# Working through mutations in a minibinder against a DUF7793 protein

The binder covered a largely helical surface of the DUF7793 domain-containing protein from *Saprospira grandis*, where hydrophobic side chains lay beside basic and polar ones. All structures and outcomes described here came from computer prediction, and none was tested experimentally.

Target sequence: MNLKELGQVGPTIYYLRKDGVIHTVTTDPQAIQLDLMIANFEFIKQLAIERKQALRMLTDFSGSQKMGKAERDFLKSEQMKTYAPYILGTALVTPNFLSRMIGNFVMSVSTNNHNVKLFGQEEQAVHWLLQLPSRIV

Starting binder, an 86-residue minibinder: MLSPEARREAAALARIVARGETPTREQLERLLELLREVRASGADEFRDEIDMALEYGQDFIDMGNYRGAAPAIEQLAYILRALRRR

Predicted starting complex, target first:
Amino acid sequence: MNLKELGQVGPTIYYLRKDGVIHTVTTDPQAIQLDLMIANFEFIKQLAIERKQALRMLTDFSGSQKMGKAERDFLKSEQMKTYAPYILGTALVTPNFLSRMIGNFVMSVSTNNHNVKLFGQEEQAVHWLLQLPSRIV
Amino acid sequence: MLSPEARREAAALARIVARGETPTREQLERLLELLREVRASGADEFRDEIDMALEYGQDFIDMGNYRGAAPAIEQLAYILRALRRR
């Protein structure tokens, strides 16, 4: 599949799939600290504004991310909630126990913000994302 | 290696999750104690996994999301099986 690269924030590259899903590829997931996490959400916000549509996000959690307390606290924060309107849904691909636990955490802190769901396989994640109704930003 | 009693407790926790049941707060607190015991016993090859299970497990307890911590129970069971091959 020929993916259009939309940009990069630190080690994270954002691709536009032909089906409209935004696929992120992270070359060094353990390097993502709070500043980069916030920068990624700012990029997501700007991308959604540019596209005039909340984004369908596909995120690969197979290379487990070690999030410290600062990162976990940010995901719980009111600041994180300001990004929710720009995200239609986030599918997390979580093939192992640790990635599922991290994904459960992300899903748990996002339930009042936007749709987050865990999948063992990418194809199921994409299918779910495409079923979500579009939302204009 | 954990004591026979601790291994029985880990197995009981694993059965709760295998049945699809949500662990109680007390069961998750026991999970964290067992993870700390395994950590202290010198299971260095699983240090990062144990430390992550401890940190996220405590967060789930604090948030009252006990079901979200179930993969940490599965992680403990996996570690104990891997250590028994020694």

The target's Phe97, Leu98, Met101, Ile102 and Phe105 formed the nonpolar part of the site, flanked by its Lys66, Arg72, Arg100, Asn104 and Ser108. The binder faced them mainly with helices 3 and 4. Each step mutated the reference, meaning the best design so far, and was compared with it.

## Step 1: M52Q

M52Q left predicted affinity about the same. In helix 3, Met52 had rested against the target's Lys66, Leu98 and Ile102, and glutamine gave up only Ile102. The position seemed to tolerate a polar side chain of similar length, but the reference kept methionine.

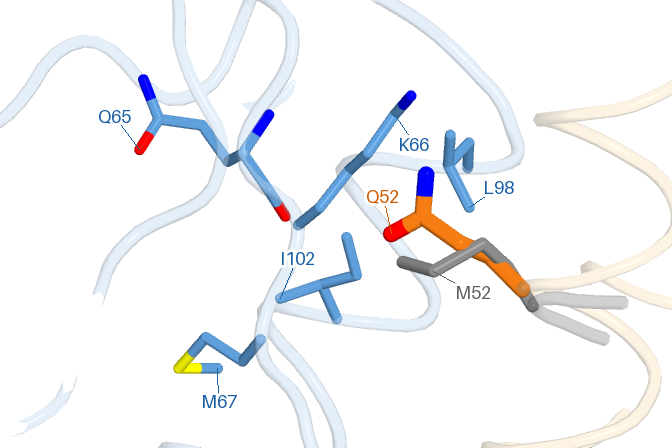
M52Q near target Lys66, Leu98 and Ile102, with the old side chain gray, the new one orange and target residues blue. These views use one predicted model apiece and draw its polar contacts as dashes; some don't hold up in repeat predictions, and the text doesn't count them.

## Step 2: D48E

With D48E, the calculation showed no real preference. Asp48, in helix 3, only grazed the target's Lys66, and the longer glutamate merely brushed that lysine and the target's Gln30. The mutation was not kept.

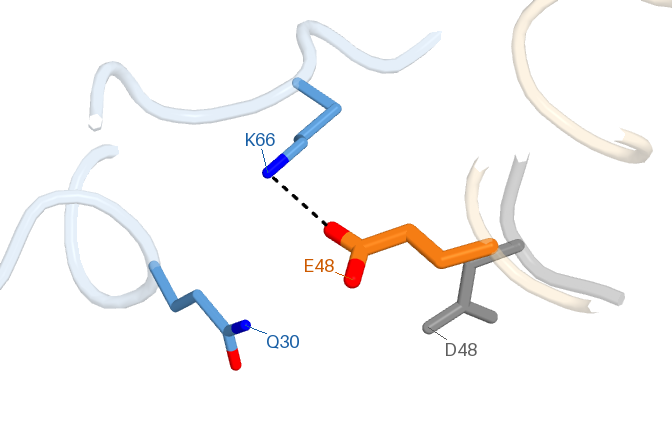
D48E with target Gln30 and Lys66.

## Step 3: D59F

D59F was disfavored by the calculation and dropped. Asp59, in helix 3, had formed a salt bridge with the target's Arg72 while touching its Phe105. Phenylalanine retained only Phe105, and the binder's Met63 lost contact with that ring. An aromatic contact apparently could not replace the charge pair.

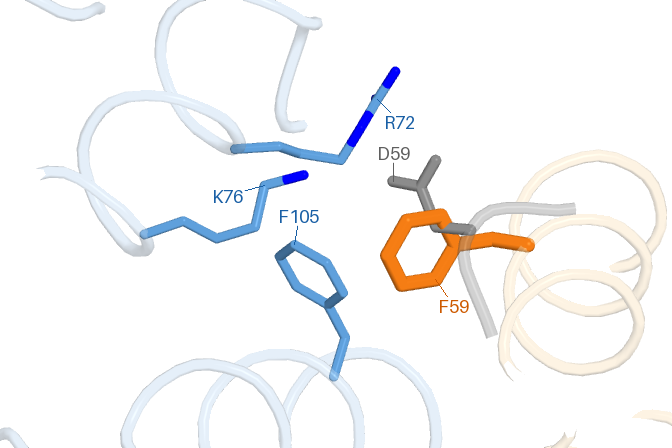
D59F with target Arg72, Lys76 and Phe105.

## Step 4: F60I and E74Y

F60I and E74Y together made a poorer predicted binder, which was set aside. Phe60, in helix 3, had lain against the target's Asn104 and Phe105. Glu74, in helix 4, had touched the target's Phe97 and paired with its Arg100. The variant could not be placed reliably, and neither mutation could be blamed individually.

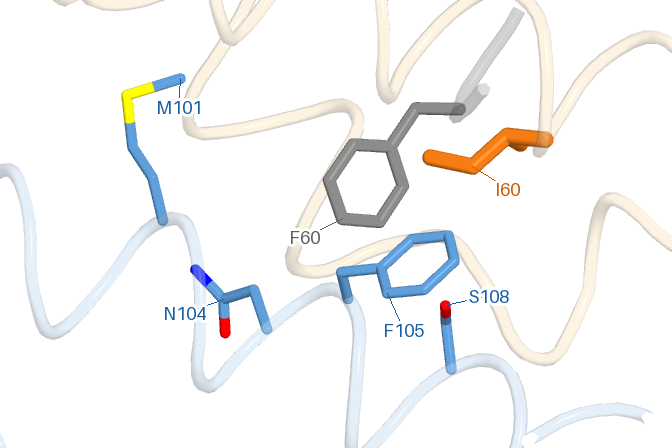
F60I with target Met101, Asn104, Phe105 and Ser108.

## Step 5: D59E

D59E was predicted to boost binding and became the reference. Glutamate preserved the salt bridge with the target's Arg72 and the contact with Phe105, and added a salt bridge with Lys76. The binder's Glu55 also settled against Arg72. The extra methylene probably brought the negative charge within reach of both basic side chains.

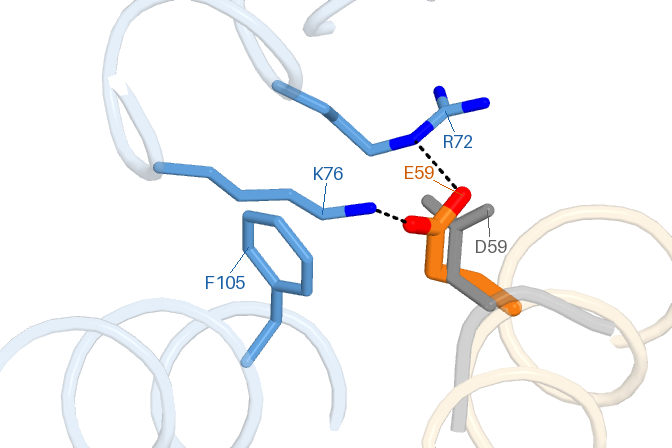
D59E with target Arg72, Lys76 and Phe105.

## Step 6: E55R and E74Y

Combining E55R with E74Y lowered predicted affinity sharply, and both were discarded. Glu55, in helix 3, had paired with the target's Arg72, as Glu74 had with its Arg100. No trustworthy binding geometry emerged. Repulsion between the binder's new arginine and the target's Arg72 was plausible, but was not separated from the tyrosine's effect.

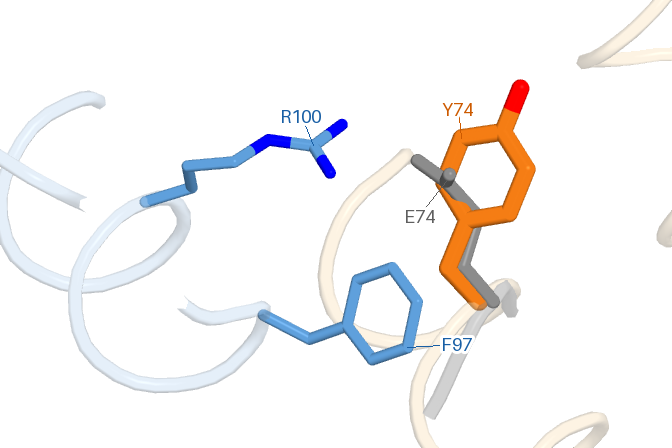
E74Y with target Phe97 and Arg100, the variant overlaid on the earlier design's pose.

## Step 7: P71M and E74Q

The calculation strongly disfavored P71M with E74Q, so the reference stood. Pro71, in helix 4, had nestled against the target's Arg100 and Met101, near the salt bridge made by the binder's Glu74. Neither replacement held a consistent contact. Although some contacts appeared elsewhere, the binder's Phe60 and Gly68 let go of the target's Asn104, suggesting a wider disturbance.

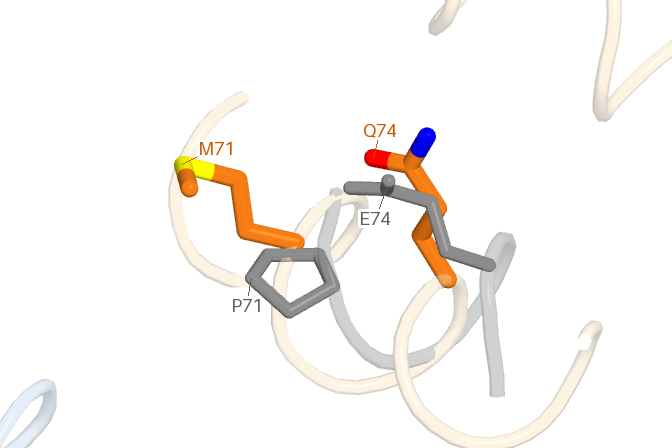
P71M and E74Q, with the old binder overlaid on the new pose and no target residue near enough to draw.

## Step 8: G68L

G68L was expected neither to help nor to hurt. Gly68, in helix 4, hydrogen-bonded through its backbone to the target's Asn104. Leucine preserved that bond and leaned on the same residue, so there appeared to be room for a side chain. Glycine was retained.

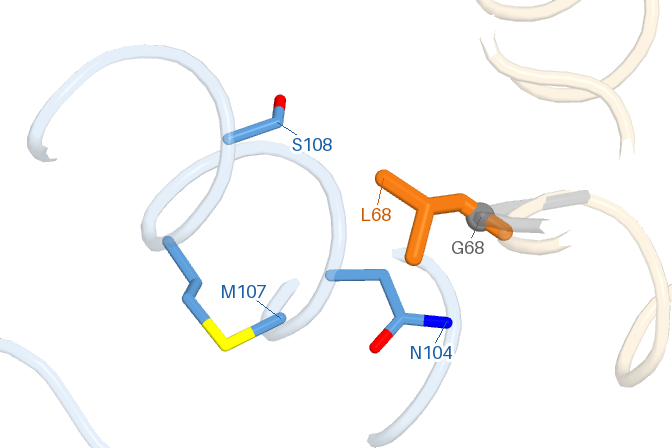
G68L with target Asn104, Met107 and Ser108.

## Step 9: A72P

A72P produced a much poorer predicted binder and was rejected. Ala72, in helix 4, had only skimmed the target's Met101, and proline made fuller contact, which did not explain the result. Proline lacks a backbone amide hydrogen, and a second one directly after the binder's Pro71 may have strained the helix.

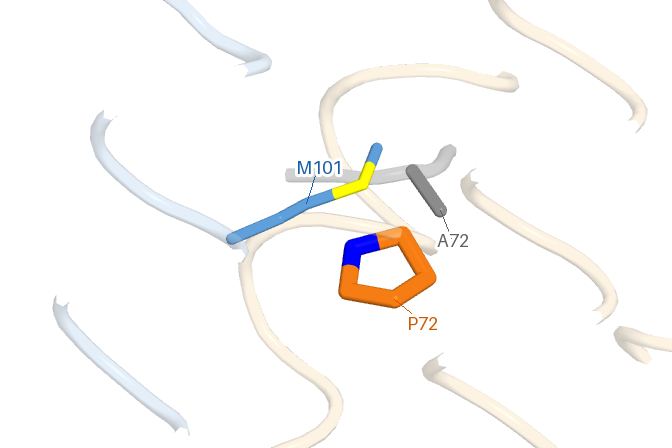
A72P with target Met101.

## Step 10: G68Q

G68Q was predicted to diminish binding and was not adopted. Glutamine touched the target's Asn104 and Ser108, but the backbone hydrogen bond to Asn104 disappeared, and the binder's Pro71 left the target's Arg100. Since leucine had kept that bond at no evident cost, its loss was a likelier cause than bulk alone.

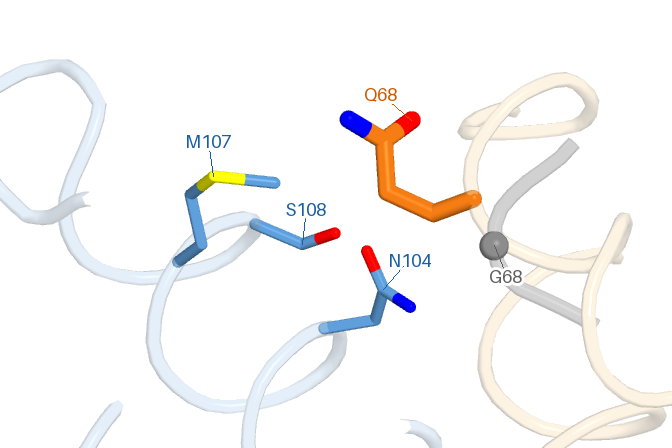
G68Q with target Asn104, Met107 and Ser108.

## Step 11: M52Q and Y56E

M52Q paired with Y56E was expected to hurt badly, and neither was kept. Tyr56, in helix 3, had spanned the target's Arg72, Met101, Ile102 and Phe105, and the variant had no dependable placement. Because M52Q alone had been neutral in an earlier reference, suspicion fell on the glutamate, whose charge would be costly to bury in a hydrophobic patch.

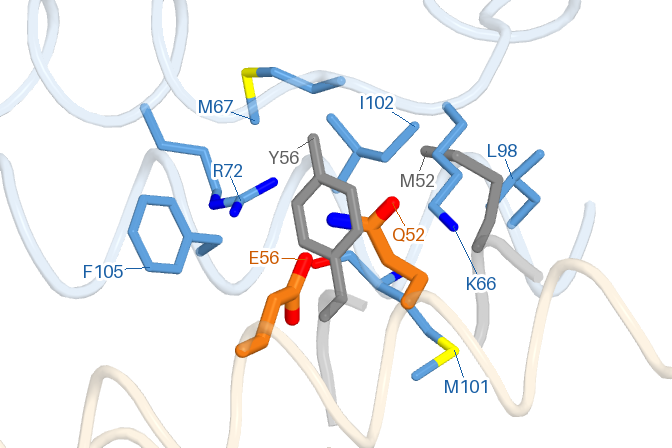
M52Q and Y56E with target Lys66, Arg72, Leu98, Met101, Ile102 and Phe105.

## Step 12: D48E

D48E, now in the Glu59 background, again left predicted affinity essentially unchanged. Here Asp48 formed a salt bridge with the target's Lys66, which glutamate exchanged for a hydrogen bond to the target's Ser64. These peripheral polar contacts seemed interchangeable, and aspartate stayed.

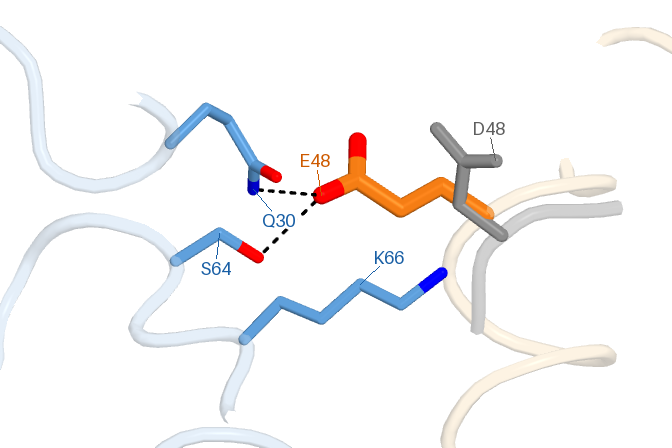
D48E with target Gln30, Ser64 and Lys66.

## Step 13: P71F

Predicted affinity was far lower with P71F, which was dropped. Like proline, phenylalanine touched the target's Arg100 and Met101. However, the binder's Gly68 lost its hydrogen bond to the target's Asn104, and the binder's Met63 slid from the target's Phe105 to Val109. The large ring may have displaced its surroundings, as methionine might have in step 7.

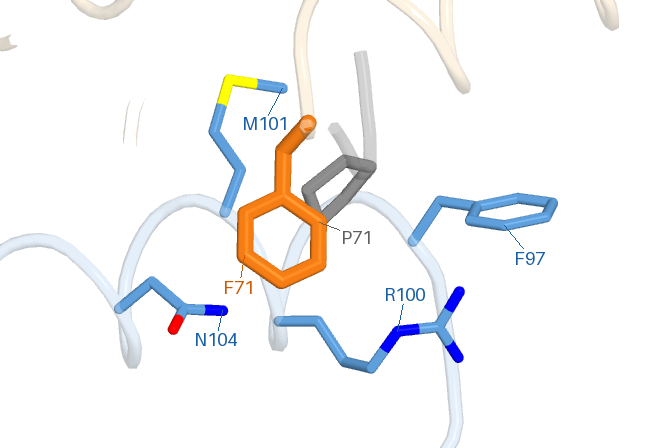
P71F with target Phe97, Arg100, Met101 and Asn104.

## Step 14: Q75M

Q75M was favored by the calculation and joined D59E in the reference. Both glutamine and methionine lay against the target's Phe97 from helix 4, so the partner was unchanged. A flexible, nonpolar thioether presumably suited the aromatic ring better than a polar amide.

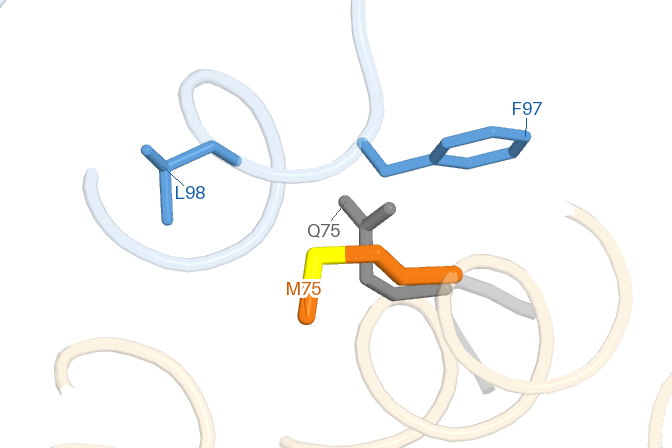
Q75M with target Phe97 and Leu98.

## Step 15: E55Y and M75L

E55Y with M75L was about as good a predicted binder as the reference, which stayed in place. Tyr55 abandoned the salt bridge with the target's Arg72, instead touching its Lys66 and hydrogen-bonding to its Met67 backbone. Leu75 hardly reached the target's Phe97, and Glu59 lost the target's Lys76. Gains and losses may have offset each other.

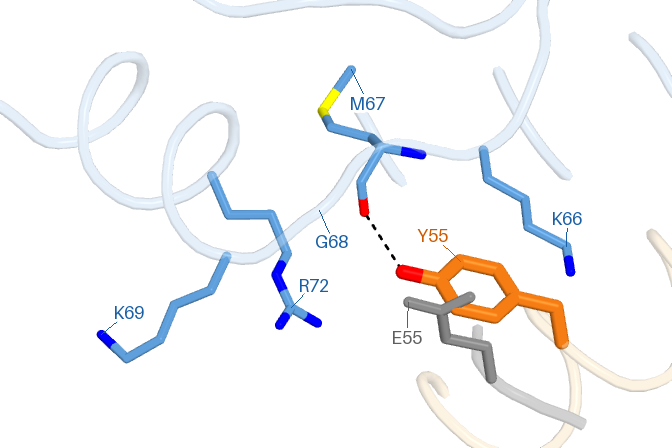
E55Y with target Lys66, Met67, Gly68, Lys69 and Arg72.

## Step 16: D48N and E59P

Together, D48N and E59P were predicted to diminish binding greatly and were discarded. Asn48 made no lasting contact, though the aspartate had only grazed the target's Lys66. Pro59 lost the salt bridges with the target's Arg72 and Lys76 and could also have distorted helix 3. It was the likelier cause, although it was not tested alone.

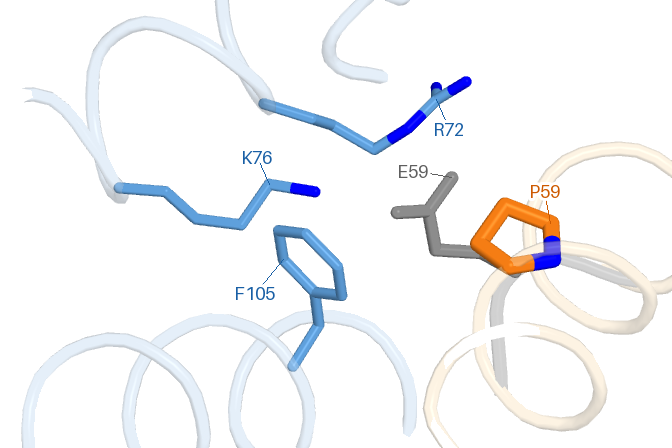
E59P with target Arg72, Lys76 and Phe105.

## Step 17: F60M

The calculation weighed heavily against F60M, and phenylalanine stayed. Methionine failed to hold the ring's contacts with the target's Asn104 and Phe105, and the binder moved on the surface. Its Tyr56 left the target's Met101 and Ile102, and its Met52 left Leu98. The rigid ring appeared to anchor helix 3, consistent with step 4.

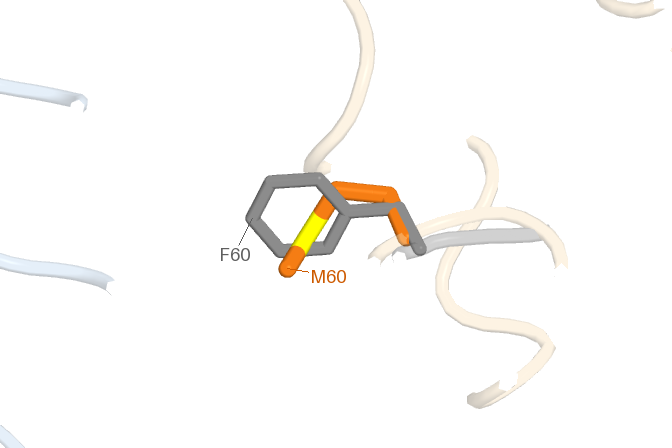
F60M, with the old binder overlaid on the new pose and no target residue near enough to draw.

## Step 18: E59N

E59N gave a far poorer predicted binder and was rejected. Shorter and neutral, asparagine lost the salt bridges with the target's Arg72 and Lys76 and the contact with Phe105, barely reaching Arg72. Every uncharged residue tried here had fared worse, pointing to a need for negative charge.

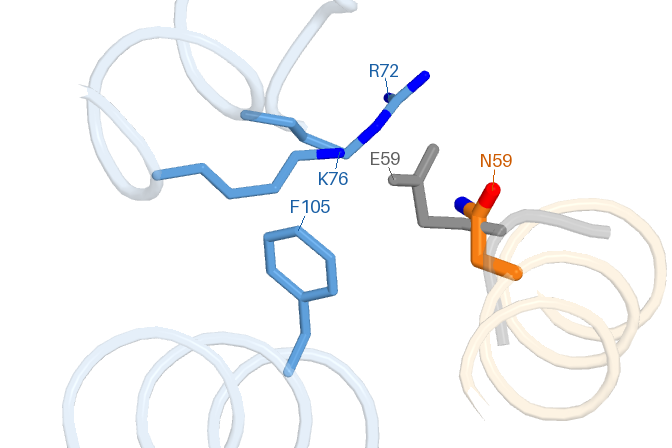
E59N with target Arg72, Lys76 and Phe105.

## Step 19: Y56L and E74L

Y56L with E74L raised predicted affinity, making this variant the reference. Leu56 retained the target's Met101, Ile102 and Phe105 but released Arg72. Leu74 stayed against the target's Phe97 without the salt bridge to Arg100. The binder's Met52 and Ala72 also gained contact with the target's Met67 and Met101, respectively. A snugger nonpolar fit may have outweighed the lost charge pair, though neither mutation could be credited alone.

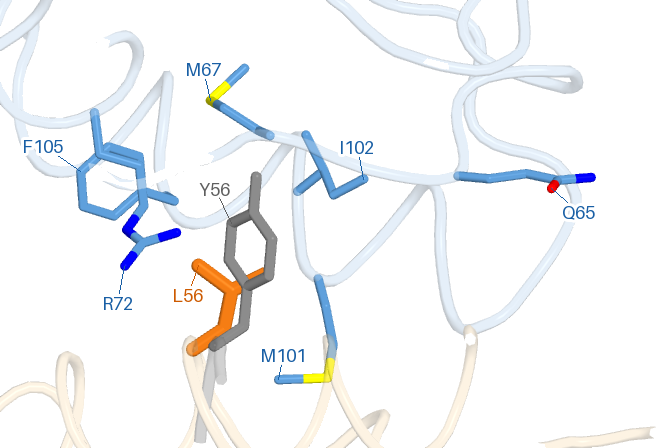
Y56L with target Met67, Arg72, Met101, Ile102 and Phe105.

## The resulting design

The best design carried Y56L, D59E, E74L and Q75M. It was a far better predicted binder than the starting sequence, and its interface was modelled with confidence.

Final sequence: MLSPEARREAAALARIVARGETPTREQLERLLELLREVRASGADEFRDEIDMALELGQEFIDMGNYRGAAPAILMLAYILRALRRR

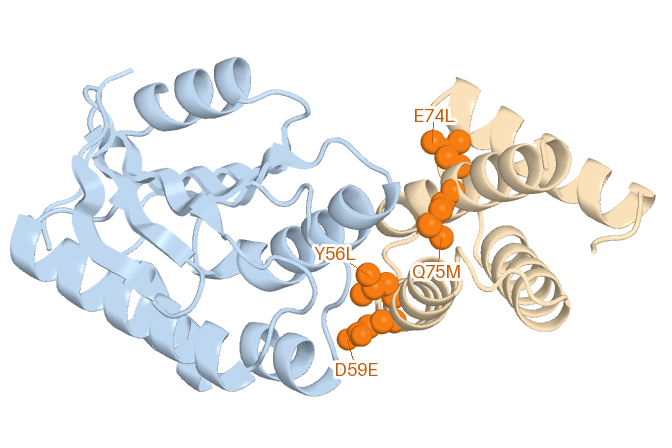
The final complex, with the target pale blue, the binder pale orange and side chains that differ from the start as orange spheres.

## What this target wants from a binder

The predictions favored a hydrophobic center with a well-placed negative charge beside it. The binder's Leu56 and aromatic Phe60 covered the target's Met101 and Phe105, supported by Met63 and Ala72, while its Leu74, Met75 and Tyr78 gathered around the target's Phe97. Glutamate was preferred at binder position 59, where it reached the target's Arg72 and Lys76. Compact Pro71 and the backbone hydrogen bond from position 68 to the target's Asn104 also appeared worth preserving.

Binder positions 48 and 52 tolerated modest changes, and the salt bridges from Glu55 and Glu74 could be given up in some combinations. The calculations argued against an uncharged residue at 59, replacing the ring at 60, glutamine at 68, bulk at 71 and proline at 72. With less certainty, because they were tested only in pairs, they also discouraged arginine at 55, glutamate at 56 and tyrosine or glutamine at 74.